# Side-chain replacements in a minibinder against Structural protein 3

Target, Structural protein 3: MAKNNVVKAQGTDLYFIDPDTHVVMNAGCITSLSGIDTSIDQIETTCLNETARSYVAGLATPGTATFSINTNPQDPVHIRLLELKNAGVSLDWAVGWSDGTSAPTAVLDSSGEYDFDVPADRSWLLFEGYMNSFSFEFAQNAVVTSSIGIQVSGEPVLIPKSTS

Starting binder: SPKFIDVVILVPEENEEGRRRVLELAKKAEGFMDVPPGDSNSYVILIKLKYNEEGKEIVARLERIVEEYGLRLLHVEAVN

A model of the two together, with the target as the first chain:
């Protein structure tokens, strides 16, 4: 059923840090997100809405997270994702929720590893993992969509938007 | 068990014969998309084949074409 007011004009974004260049890249607007728990189902043709919070609870369970995005084969970010998927590289991922629009940055931590530095004006889910699947679906003459499976390692970290 | 094999091949825009050879096989697939060069200098050819003996044979032929013409095989994955 319809719930509260849905935040429009912005969505949930999936970011990763390129392990070679250390640049934060935006994988795009997530059209759906599901975890291992089959009880969570997001059905959106655009960016996620307010229900994304309950969906994140399913991601707290170790396992595979699945994201659907509209793939642009000529987008360098999507070509880079395919390269990293085939290299089997574990990446740092950040999901920025629809309660804000700021992008994260990558900063060098004390151990010499690049990590996300996320703005306080948006809620975030941070996790590590490698892509274990990347499939394509052709939709008539129009949009290529991709389902990206990520094997999550460790515990995701939820950072709520600051209320101050 | 997988149902399909997804293949992505990058073809330099000047390599017309390589593109022709890839597309001849792609037309036998369940679906394909031949994306013209955008900001890159390469066509992106996406191919979805059935996960069966014919599809696997086509993958092997595509791999030989990639090697013969110096193309780039960006992605091969058996998918559901």

All structures and binding outcomes described here are computed predictions, not measurements.

## Mutant 1: D6L+E77M

Problem. The starting binder is the first baseline. Its D6, on strand 1, hydrogen-bonds to the backbone of target F136. Its E77, on strand 4, forms a salt bridge with target K85, touches S133 and hydrogen-bonds to the F134 backbone. What happens with D6L+E77M?

Solution. The mutant comes out far behind in the prediction, with no reliable binding pose. Losing polar anchors probably matters, though neither replacement is tested separately.

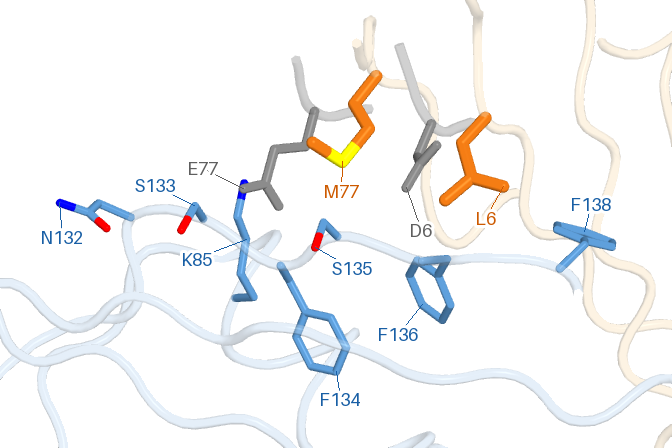
D6L+E77M near target K85, F134 and F136, with old side chains gray, new ones orange and target residues blue. Each close-up shows one of several predicted models, with close polar atoms joined by dashes; the text follows the consensus of the predictions, so the two can differ.

## Mutant 2: S40N+H75F

Problem. Binder loop residue S40 has no stable target contact. Binder H75, on strand 4, touches target L82 and K85 and hydrogen-bonds to N86 and the F134 backbone. How does S40N+H75F fare?

Solution. The predicted effect is positive, and both replacements enter the baseline. N40 hydrogen-bonds to target Q74, while F75 rests against target L82, K85 and F134. Either the new bond or the aromatic packing could be responsible.

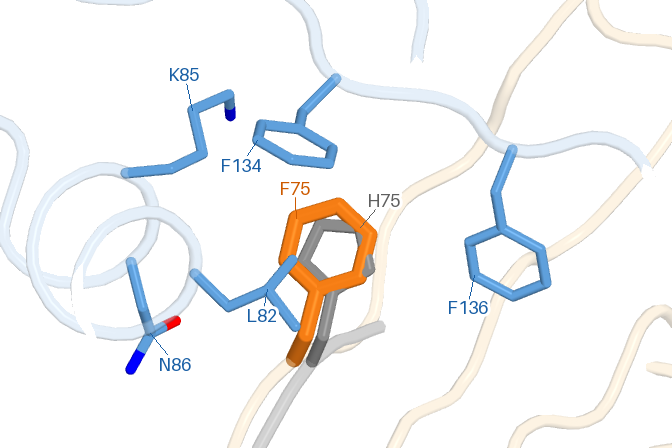
H75F beside target L82, K85, N86 and F134.

## Mutant 3: F75I

Problem. The binder's F75 ring lies against target L82, K85 and F134. What does branched, nonpolar isoleucine do here?

Solution. It comes out behind, so F75 stays. I75 reaches only target L82, suggesting that hydrophobicity alone is insufficient.

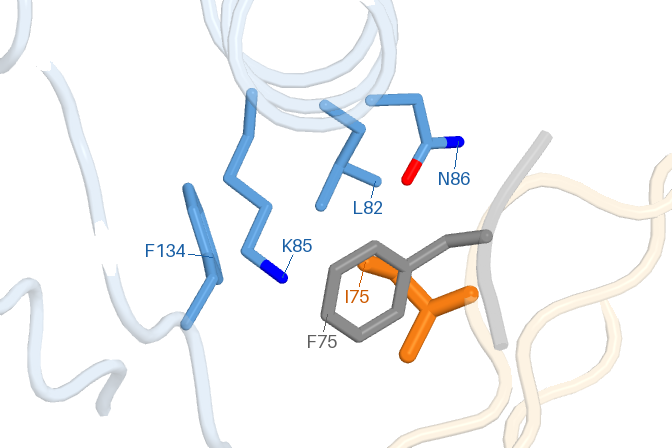
F75I beside target L82, K85 and F134.

## Mutant 4: E77K

Problem. Binder E77 pairs with target K85. What follows from reversing its charge with lysine?

Solution. The predicted effect is strongly negative, and the baseline stands. No dependable pose emerges, plausibly because repulsion between two lysines replaces the salt bridge.

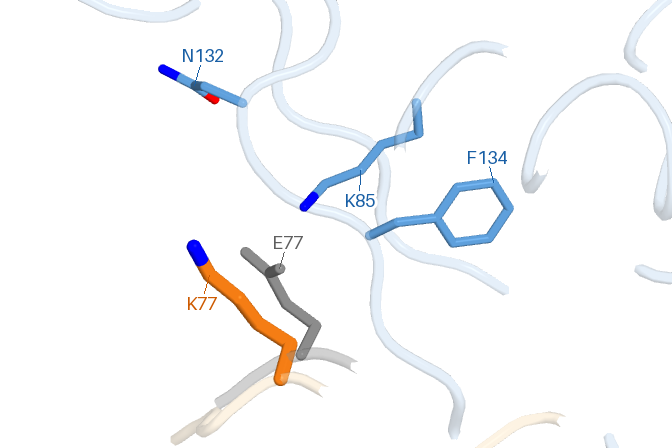
E77K near target K85, N132 and F134.

## Mutant 5: D6T+E77H

Problem. Binder D6 bonds to the backbone of target F136, and binder E77 pairs with target K85. How do threonine and histidine, both polar, compare?

Solution. This mutant falls far behind and is dropped. It cannot be placed reliably on the target. Polarity may be no substitute for a carboxylate at one or both positions.

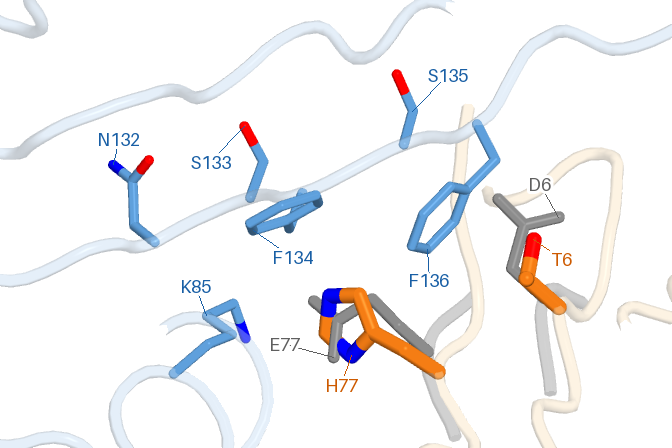
D6T+E77H near target K85, F134 and F136.

## Mutant 6: S42T

Problem. Binder S42, on strand 3, hydrogen-bonds through its backbone to target Q74. What does threonine's extra methyl group do?

Solution. The prediction is about level, and S42 stays. T42 makes the same bond, as expected of a contact that uses no binder side-chain atoms.

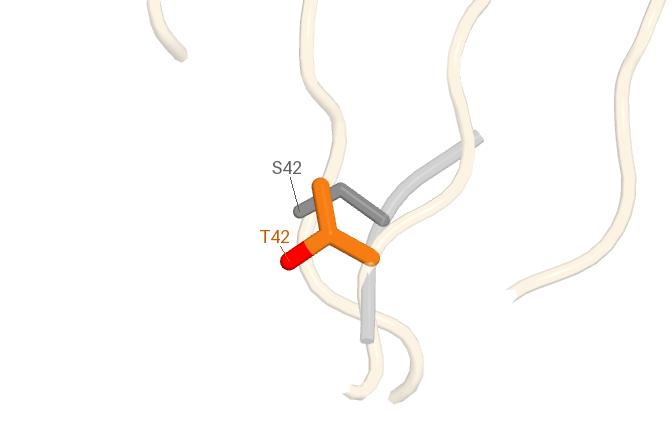
S42T, with no target residue near enough to be drawn.

## Mutant 7: N40Q

Problem. Binder N40 hydrogen-bonds to target Q74. What happens when glutamine extends its amide by one carbon?

Solution. The predicted effect is negative, so N40 remains. Q40 only grazes target Q74, P76 and I79. Binder S42 and V44 lose their Q74 contacts, although V44 gains target I79. The longer side chain seems to misplace the amide.

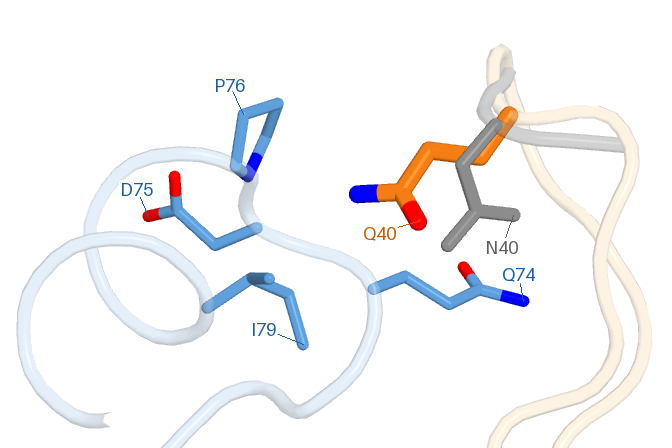
N40Q near target Q74, P76 and I79.

## Mutant 8: V8W

Problem. Binder V8, on strand 1, sits against target L82 and F136. How does the much larger tryptophan fare?

Solution. It comes out far behind, leaving the baseline unchanged. W8 keeps both neighbors and adds target T71 and P73, so the contacts do not explain the result. Crowding is one possibility.

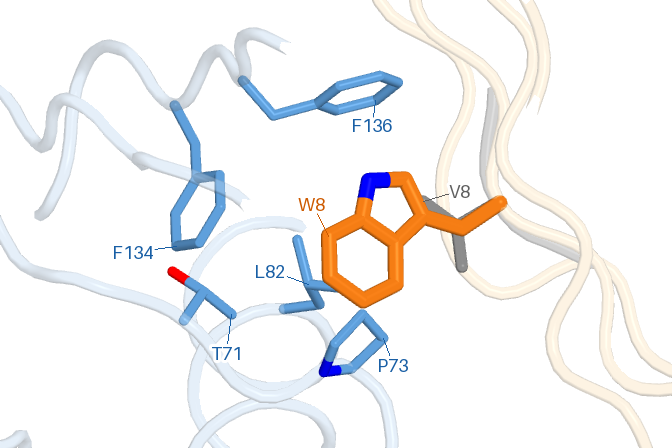
V8W among target T71, P73, L82 and F136.

## Mutant 9: F75D

Problem. Binder F75 contacts target L82, K85 and F134. What is the effect of a small, negatively charged aspartate?

Solution. The mutant comes out ahead in the prediction and becomes the baseline. Binder D75 still touches target L82 and K85, and adds a salt bridge to K85 and a hydrogen bond to N86. Matching these polar helix residues apparently outweighs losing the ring.

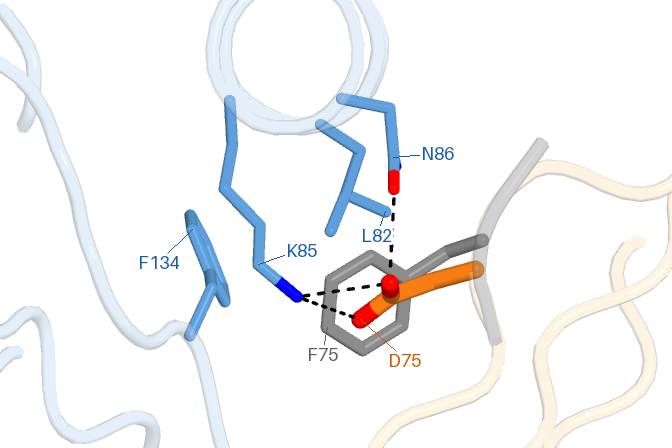
F75D beside target L82, K85 and N86.

## Mutant 10: K48F+E77W

Problem. Binder K48, on strand 3, touches target F136 and hydrogen-bonds to its backbone. Binder E77 engages target K85, S133 and F134. What do the aromatic replacements K48F+E77W bring?

Solution. A large negative effect is predicted, with no trustworthy pose, and neither is kept. Losing E77 may be enough to explain this, but the contribution of K48F is unknown.

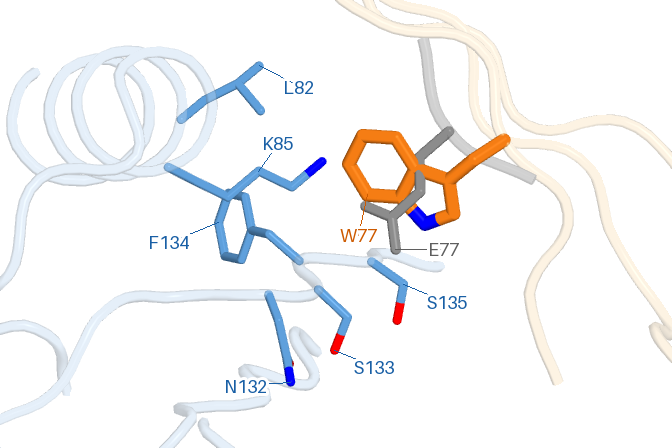
E77W near target K85, S133 and F134.

## Mutant 11: F32Y

Problem. Binder F32, on strand 2, lightly brushes target F138. What does tyrosine's hydroxyl change?

Solution. The predicted effect is roughly neutral, and F32 stays. Y32 is just as marginal a neighbor of target F138, so the hydroxyl probably finds no partner across the interface.

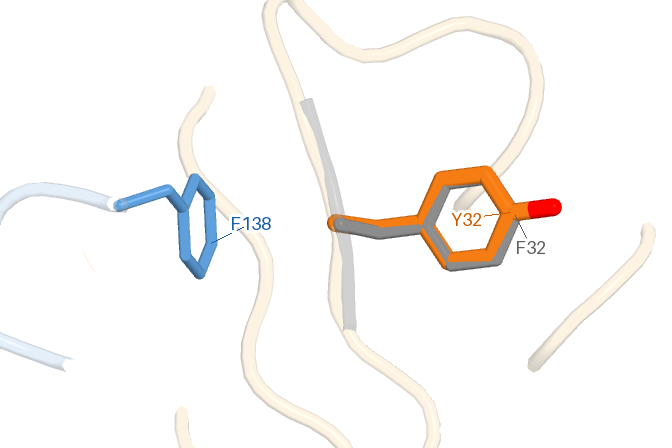
F32Y near target F138.

## Mutant 12: G31M

Problem. Binder G31, also on strand 2, scarcely reaches target F138. How does methionine compare?

Solution. It comes out behind and is not retained. M31 settles against target F138, while binder K48 stops packing against target F136. That trade, or the loss of glycine's backbone freedom, may be the cost.

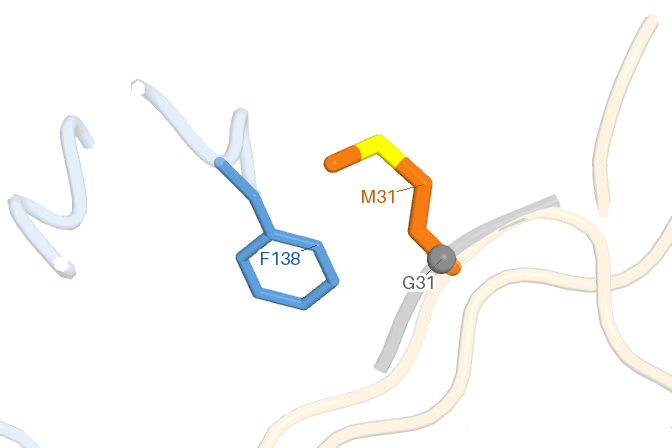
G31M near target F138.

## Mutant 13: N40K

Problem. The amide of binder N40 bonds to target Q74. What happens with a long, positively charged lysine?

Solution. The prediction puts this mutant behind, so the baseline holds. K40 leans on target I79 instead, which apparently does not repay the lost hydrogen bond.

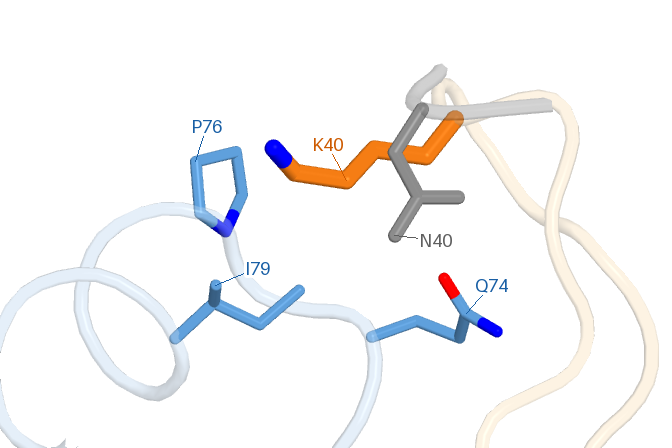
N40K near target Q74, P76 and I79.

## Mutant 14: N40Y

Problem. Tyrosine offers both a ring and a hydroxyl. How does it fare in place of binder N40, the partner of target Q74?

Solution. The predicted effect is strongly negative, and N40 stays. Y40 lies against target P76 and I79 without bonding to Q74. Binder V44 also loses target Q74, and binder D75 its bond to target N86, suggesting that the bulky ring disturbs the wider fit.

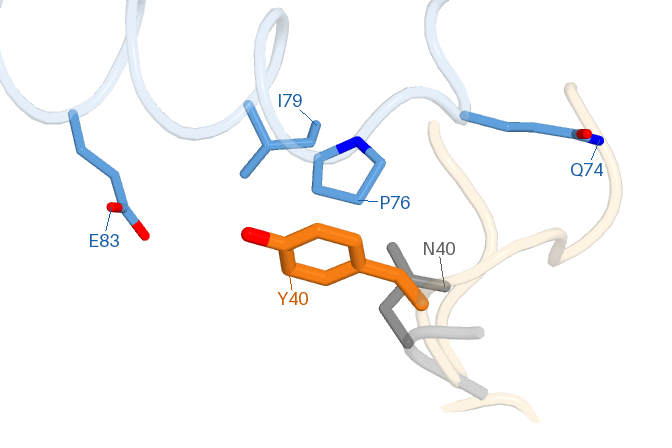
N40Y near target Q74, P76, I79 and E83.

## Mutant 15: M33W+E77Y

Problem. Binder M33, on strand 2, contacts target F138, A142 and V144, while binder E77 engages target K85, S133 and F134. What does M33W+E77Y do?

Solution. The pair lands far behind and is discarded. W33 loses target V144, Y77 retains only target S133, and binder D75 no longer bonds to target N86. The missing salt bridge is a likely cause, though both replacements may contribute.

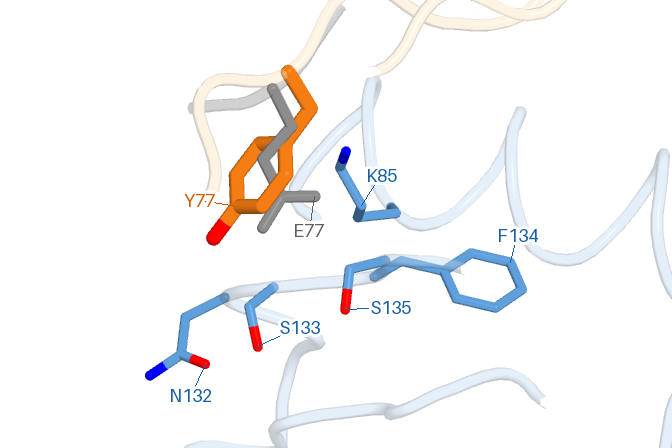
E77Y near target K85, S133 and F134.

## Mutant 16: S42F

Problem. Binder S42 meets target Q74 through a backbone hydrogen bond. What happens when it becomes phenylalanine?

Solution. The predicted effect is positive, and F42 joins the baseline. It keeps that bond and reaches target I79, while binder V35 and N40 gain hydrogen bonds to Q74. The ring probably covers a nonpolar surface beyond the reach of serine or threonine, and may steady the neighboring loop.

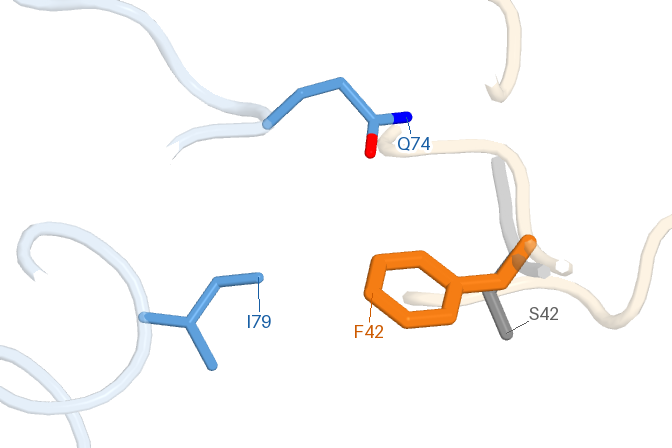
S42F beside target Q74 and I79.

## Mutant 17: N40I

Problem. Binder N40 now hydrogen-bonds to both the side chain and the backbone of target Q74. How does isoleucine compare?

Solution. It comes out behind in the prediction, so N40 is retained. I40 touches target I79, but its side chain cannot hydrogen-bond. Binder F42 loses I79 and binder V44 loses Q74, so the new contact seems to come at the expense of more useful ones.

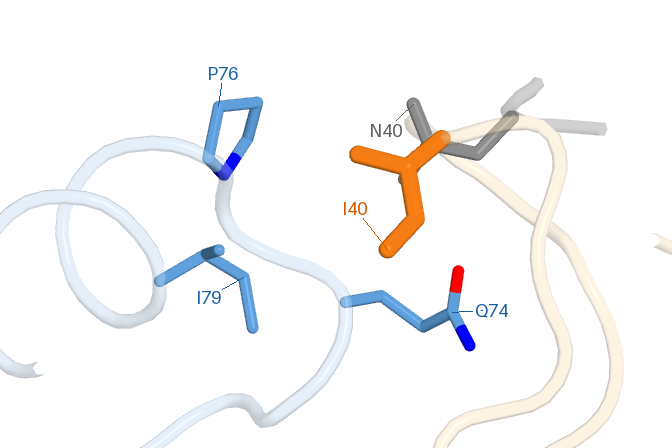
N40I near target Q74, P76 and I79.

## What the predictions favor

The best design carries S40N+S42F+H75D. It comes out far ahead of the start in the prediction, with a confidently modelled interface.

Final binder: SPKFIDVVILVPEENEEGRRRVLELAKKAEGFMDVPPGDNNFYVILIKLKYNEEGKEIVARLERIVEEYGLRLLDVEAVN

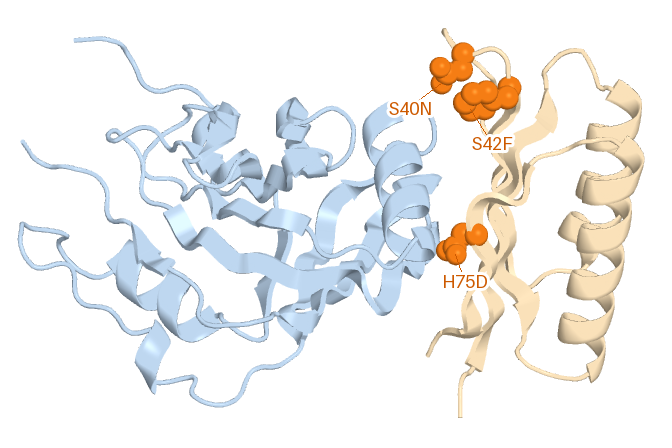
The whole final complex, with the target pale blue, the binder pale orange and the side chains of S40N+S42F+H75D as orange spheres.

Opposite target K85, the predictions favor acidic side chains at binder positions 75 and 77, which also hydrogen-bond to target N86 and the F134 backbone, respectively. Every mutant lacking E77 falls far behind, although only E77K tests that position alone. Binder D6 and K48 bond to the backbone of target F136, and binder R72 pairs with target E83, but their individual worth is untested.

Around target Q74 and I79, the favored arrangement is a short amide at binder position 40 for hydrogen bonding and phenylalanine at 42 for nonpolar contact. Moderately sized hydrophobic residues, binder V8, M33, V44, L46 and L74, cover the surface around target P73, L82, F136 and F138.

The predictions disfavor a positive charge at binder position 77, tryptophan at 8, methionine at 31, isoleucine at 75, and longer or nonpolar substitutes for N40. Added packing appears useful only where there is room for it and the polar contacts survive.